# Fitting an antibody to a LytTr family regulator

The binder, an antibody Fv, covers a surface made mostly of β-strands, where aromatic and aliphatic side chains lie among charged ones. This surface belongs to the target, a LytTr family transcriptional regulator from Cytophagales.

Target sequence: MRATVVTHPLSKGHVEKLAGQFSMSDLTLPFWGCRKKMPMHRIVRLEGEGNYTLFHFSDGSQLIVSLTLKKMESRLSPKVFARLHKKNIINLLYLDSVHPSQQQLSVSLINGDRVEVSRRKASRFIKHLKGFQQELSMLNTVEPVS

Starting design: VH: QVQLQESGPGLVKPSETLSLTCTVSGFSISDYYLHWVRQAPGKGLEWLGVILMDGNTKYNTPFTSRLTISVDTSKNQFSLKLSSVTAADTAVYYCARTGLSLDFHWGQGTLVTVSS VL: EIVLTQSPDFQSVTPKEKVTITCRASQSVGILLHWYQQKPDQSPKLLIKHTSRSLSGIPSRFSGSGSGTDFTLTINSLEAEDAATYYCQQIHSFPVTFGQGTKLEIK

Here is the predicted structure of the unmutated complex.
């Protein structure tokens, strides 16, 4: 089985425009006695580690916060962010491809990360992705990609 | 490529001020937390302090009265001043940065000897 | 201030053996603990971040585990080049603190 779903890479300006259309407001996060304001659309992936969440951003930088992945999930746009695994949430705007396998579905992100989709979440993820792709096509803002 | 390089006098007299500069390349210092750490010969690592992205400083307790950390964003440099030094301040001094994932990137270190 | 106590202070080890170094924190640091290797006249080299997260360019024989107050660095199948001093570091709270170090030598 070789079904691959390809999401075209988006320019920075195109991602920012889509962020407005998906109601992705900035996050304000606690960090080392400060508050960091972070654009939600720059998040590629969130990774849970115990009571901590590691953010992976589009510029390759990272942020660690002492909030669980579950608490972070409730603060994210549910149309754009998909929980694939107990330890991983991805931003569908950065999805590159979906890889079926004999054992377990996985995805590749534009930043090169590969993330497994748990068997329990596979059906929901595919439904979510189809709805997201339909919404992208209707917005007429998706840039053709090579 | 991320690089940090310490510079300053290798010899400082007792009671004077130790002054070091960290010159960085490959990143903007305004985007990072900037630390100083030292290591006396044959001893362990001792964190001196940090300047945060908002300009606030945190100093290790023994140094709160003697230590100043400052930045010069136009030169992409940050500095250490440690006043009233004694022989106990003889050490290799490291500058370092952390981003928001809190992992240190270290300079090469510079030995400062406090001797009359 | 969070005190980190490493064990042992010193160990002489035969190549290919498994080495375990522990770090105990005086209060919880969550997962915000790093491990470093330092060879003479060199800067500390980060081996493991956030307790157990592997880093590109670090041999897979290095691993970390633990949480809260009890942490372990493990070197599976020690190699001669691993002779060094090892430090744990907590970055949970100011002041940032280090363990006292563990010196490993090769027999």

The prefixes H: and L: mark the binder's heavy and light chains, and unprefixed residues are the target's. Numbering is sequential along each chain. Each round edits the template, meaning the best design so far. All structures and binding changes here are computed predictions, not laboratory observations.

## Round 1

Problem: Is H:L102K likely to make the binder stickier toward the target?

Solution: No, it is predicted to be less sticky, so the template stays. H:Leu102 in CDR-H3 rests against Phe31, Trp32 and Ile64. The lysine variant cannot be placed reliably, plausibly because a charge suits this hydrophobic patch poorly.

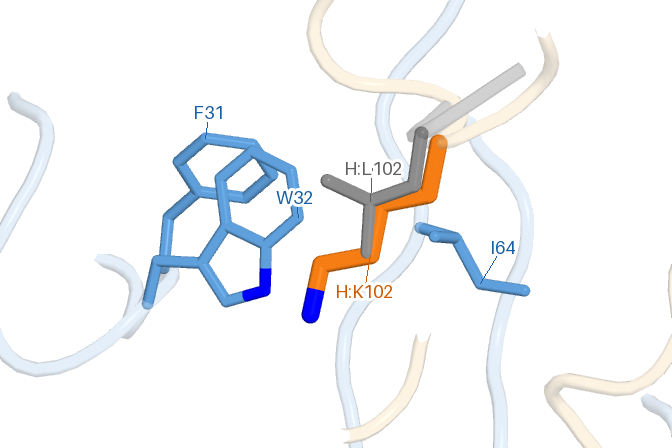
H:L102K, with the old side chain in gray, the new one in orange, and the target's Phe31, Trp32 and Ile64 in blue. The close-ups each come from a single predicted structure, whose polar contacts are dashed; a bond that most other predictions lack is treated as absent in the text.

## Round 2

Problem: Does L:F94Y represent an improvement in binding?

Solution: No, it is a predicted regression and is dropped. L:Phe94 in CDR-L3 lies against Trp32. Tyrosine's extra hydroxyl may be hard to accommodate, but without a dependable structure that is conjecture.

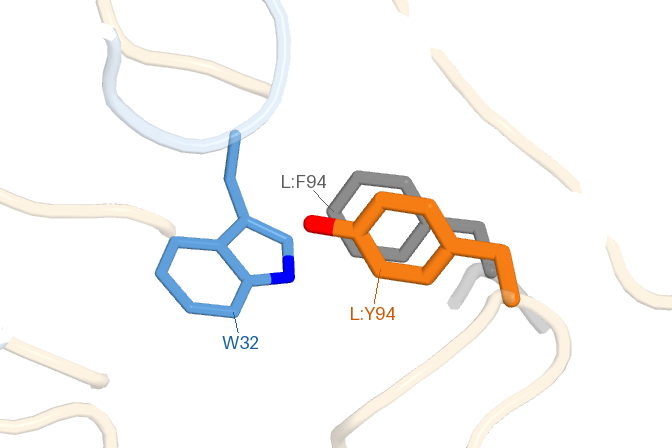
L:F94Y beside Trp32.

## Round 3

Problem: Is H:G99L with L:G30F better, worse or the same as the template?

Solution: Far worse in predicted binding, so neither is kept. H:Gly99 in CDR-H3 only grazes Phe31, as L:Gly30 in CDR-L1 does Tyr52. The variant has no convincing placement. Replacing glycines can crowd or strain loops, and either edit could be responsible.

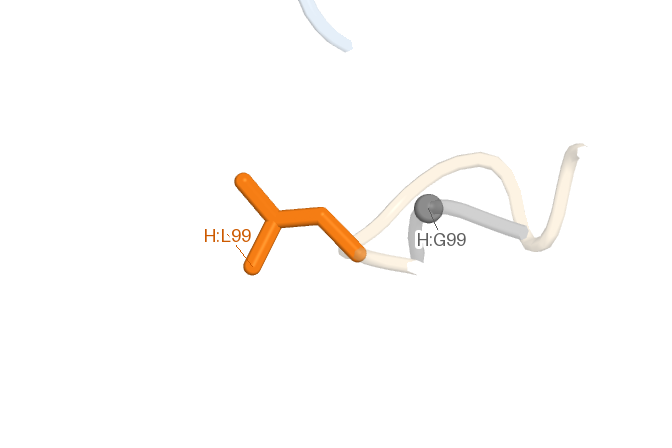
H:G99L, with no target residue near enough to draw.

## Round 4

Problem: Is L:I91V likely to make the binder stickier?

Solution: Yes, it is predicted to be stickier and becomes the template. Both residues at this CDR-L3 position make a backbone hydrogen bond to Trp32, so the contacts do not explain the gain.

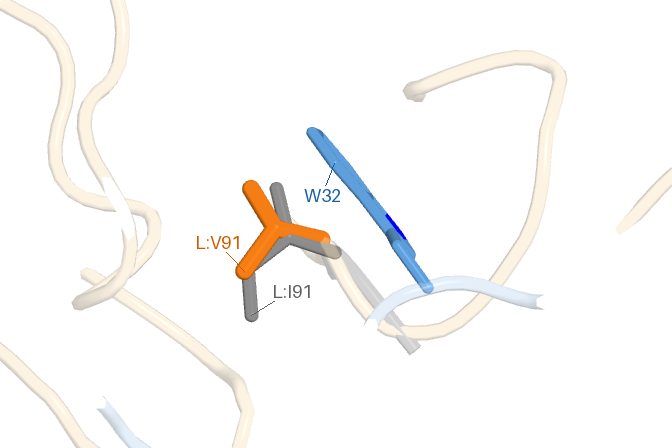
L:I91V beside Trp32.

## Round 5

Problem: Does L:I31V improve binding?

Solution: No, a large regression is predicted, and isoleucine stays. L:Ile31 in CDR-L1 leans on Tyr52, whereas the valine variant cannot be positioned with confidence. Isoleucine's extra carbon may be needed to meet the ring.

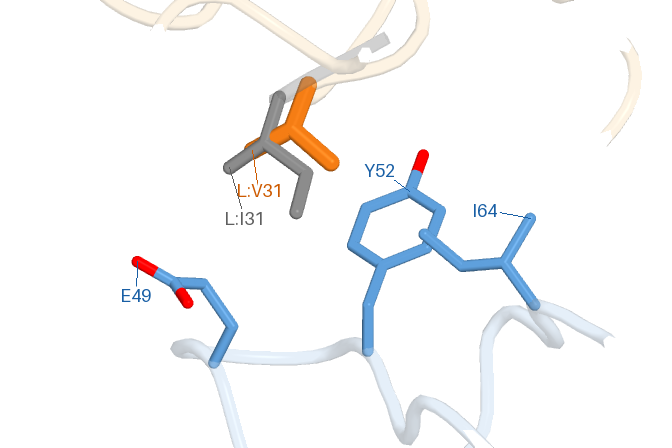
L:I31V with Glu49, Tyr52 and Ile64.

## Round 6

Problem: Is H:S101F better, worse or the same as the template?

Solution: Worse in computed binding, so it is set aside. H:Ser101 in CDR-H3 touches Gln62, and their backbones share a hydrogen bond. Phenylalanine also reaches Leu54, Leu63 and Ile64, but that bond disappears, as does the one from framework residue L:Lys49 to Gln62. The added packing apparently fails to repay these losses.

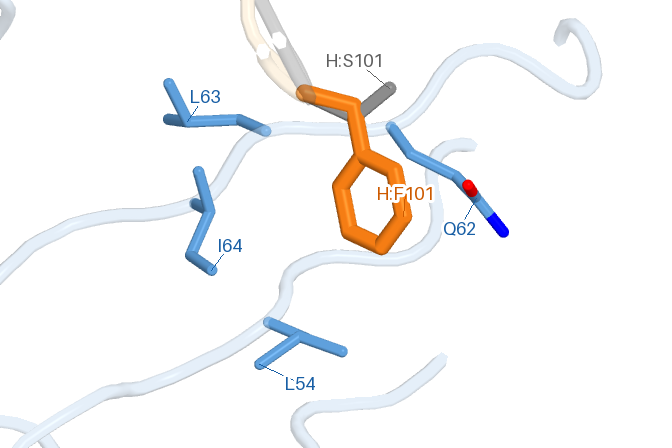
H:S101F with Leu54, Gln62, Leu63 and Ile64.

## Round 7

Problem: Is H:L102P likely to tighten the binder's hold?

Solution: No, a far weaker hold is expected, and the template stands. No trustworthy arrangement emerges for the variant. Proline probably cannot match leucine's reach to Phe31, Trp32 and Ile64, and may also distort the loop.

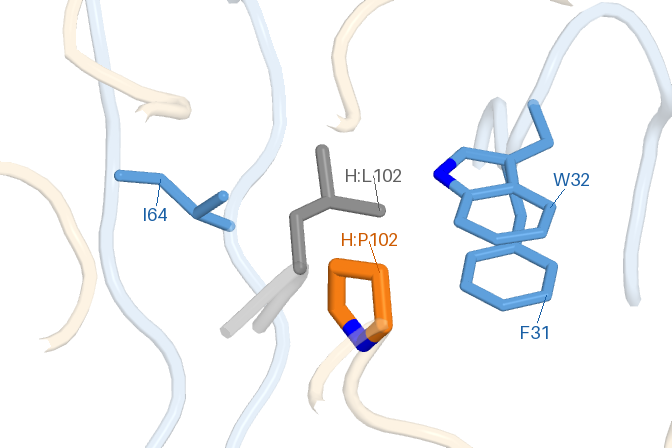
H:L102P with Phe31, Trp32 and Ile64.

## Round 8

Problem: Does L:V91M represent an improvement?

Solution: No, modelled binding regresses, so valine remains. Methionine keeps the backbone hydrogen bond to Trp32 and adds packing against that residue, which L:Val96 now touches too. These added contacts leave the decline unexplained.

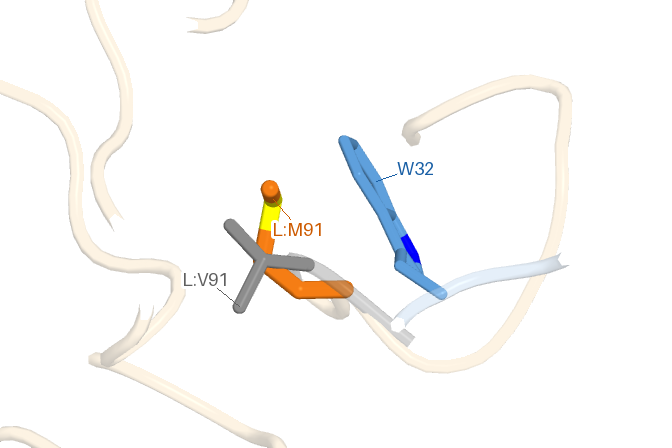
L:V91M beside Trp32.

## Round 9

Problem: Is H:L100I with H:L102E better, worse or the same as the template?

Solution: Far worse by prediction, and both are discarded. H:Leu100 in CDR-H3 nestles against Phe31, Lys36 and Leu63, its backbone hydrogen-bonded to that of Ile64. The variant's placement is uncertain. Glutamate would bring charge into the hydrophobic site of H:Leu102, while β-branched isoleucine might disturb the backbone pairing, but their effects cannot be separated.

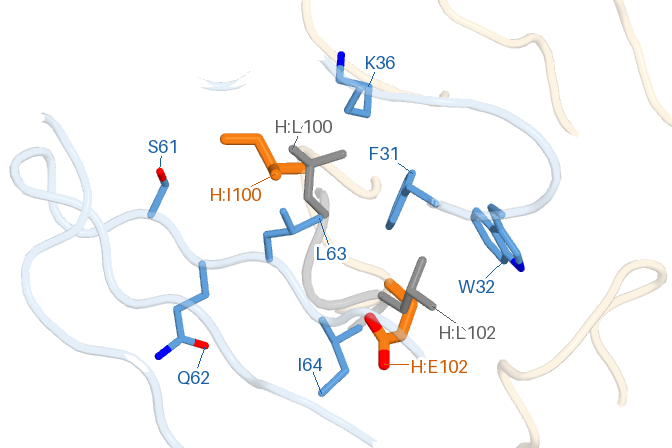
H:L100I and H:L102E laid onto the template's pose, with target residues including Phe31, Trp32, Lys36, Leu63 and Ile64.

## Round 10

Problem: Is H:Y33H likely to make the binder stickier?

Solution: Yes, it is computed to be stickier and is carried forward. H:Tyr33 in CDR-H1 sits against Phe31 and Trp32. Histidine keeps both contacts, adds Cys34 and hydrogen-bonds to the backbone of Phe31. H:Leu52 also gains contact with Cys34, and H:Met53 with Phe31 and Cys34. The smaller, polar ring may let the heavy chain settle closer.

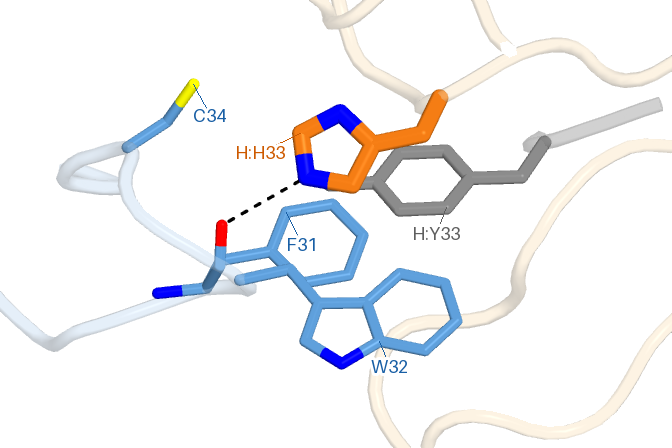
H:Y33H with Phe31, Trp32 and Cys34.

## Round 11

Problem: Do H:S101L and L:H92I together improve binding?

Solution: No, they bring a large predicted regression, and neither is adopted. Leucine touches Gln62 and Leu63 but lacks serine's backbone bond, while position L:92 in CDR-L3 merely brushes Trp32 and Tyr52 either way. The L:Lys49 bond to Gln62 vanishes, along with the packing of L:Leu32 on Ile64 and L:Arg53 on Leu54. Bulk at H:101 may displace the light chain, though the other edit could contribute.

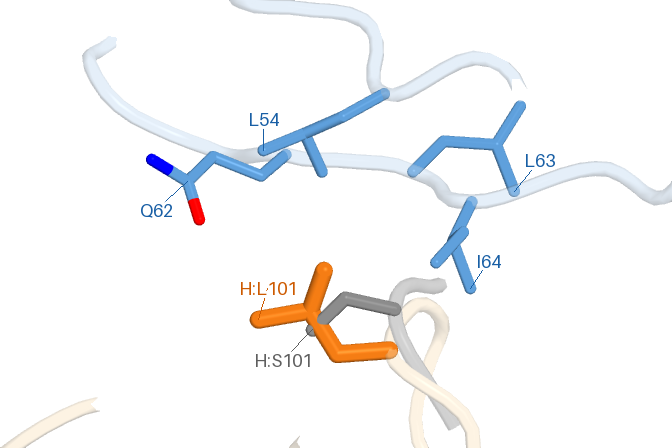
H:S101L with Leu54, Gln62, Leu63 and Ile64.

## Round 12

Problem: Is L:V91L with L:F94I better, worse or the same as the template?

Solution: Better in predicted binding, so both join the template. Both positions touch Trp32 before and after, and the backbone hydrogen bond from L:91 persists. The new pair may fit the indole ring more snugly, but neither edit can be credited alone.

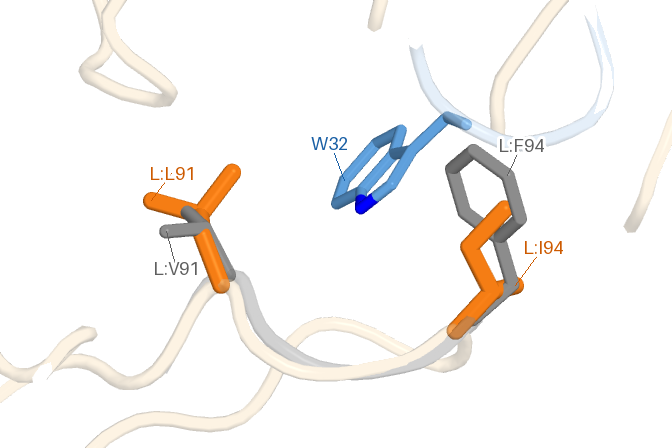
L:V91L and L:F94I beside Trp32.

## Round 13

Problem: Is L:I31N likely to make the binder stickier?

Solution: No, it is predicted to be far less sticky and is dropped. In this template L:Ile31 rests on Glu49 and Tyr52. Asparagine still touches Tyr52 and hydrogen-bonds to Glu49, seemingly a poor exchange for isoleucine's nonpolar surface.

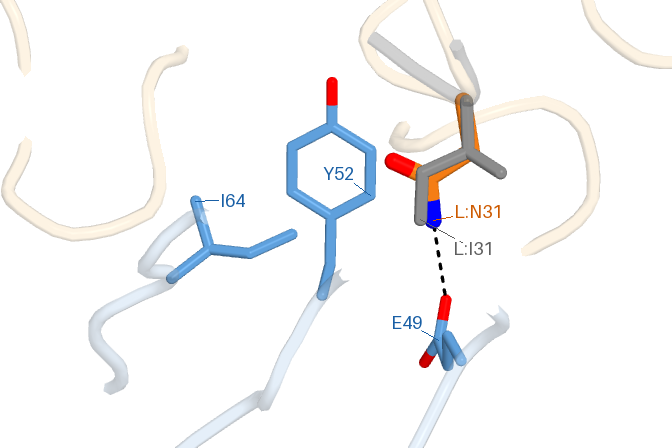
L:I31N with Glu49, Tyr52 and Ile64.

## Round 14

Problem: Does H:S101D with L:G30D represent an improvement?

Solution: No, computed binding regresses, and the template holds. H:Asp101 keeps the Gln62 contact and adds a backbone bond to it that serine lacks in this template. L:Asp30 meets Tyr52 more fully than glycine does, but H:Thr98 loses contact with Trp32. Stripping water from either carboxylate may cost more than the new contacts return.

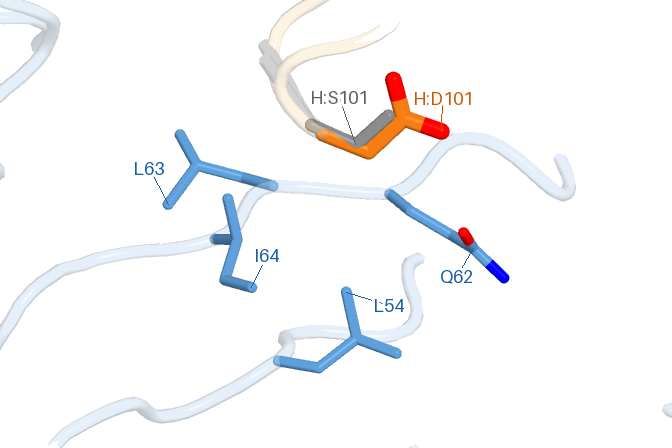
H:S101D with Leu54, Gln62, Leu63 and Ile64.

## Which design is best overall?

The round 12 design is best, differing from the start by H:Y33H, L:I91L and L:F94I. It is predicted to bind far better than the starting design, and its interface is modelled with moderate confidence.

Final design: VH: QVQLQESGPGLVKPSETLSLTCTVSGFSISDYHLHWVRQAPGKGLEWLGVILMDGNTKYNTPFTSRLTISVDTSKNQFSLKLSSVTAADTAVYYCARTGLSLDFHWGQGTLVTVSS VL: EIVLTQSPDFQSVTPKEKVTITCRASQSVGILLHWYQQKPDQSPKLLIKHTSRSLSGIPSRFSGSGSGTDFTLTINSLEAEDAATYYCQQLHSIPVTFGQGTKLEIK

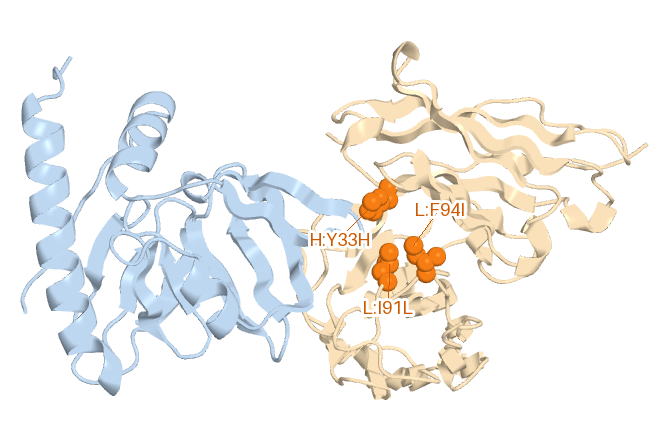
The final complex, with the target in pale blue, the binder in pale orange and side chains that differ from the start as orange spheres.

## What does this target want from a binder?

The predictions favor close, largely nonpolar packing around Phe31 and Trp32. Leucines at H:100 and H:102 link this patch to Leu63 and Ile64, histidine at H:33 combines ring packing with a hydrogen bond, and L:Leu91 and L:Ile94 together flank Trp32.

They also favor isoleucine at L:31 against Tyr52 and a small serine at H:101 beside Gln62. The best model retains the hydrogen bond from L:Lys49 to Gln62 and a salt bridge from L:Arg53 to Glu47.

The predictions argue against charge or proline at H:102, bulk at H:101, a shorter or polar residue at L:31, and tyrosine at L:94. Keeping the glycines at H:99 and L:30 looks prudent, although they are changed only in paired edits.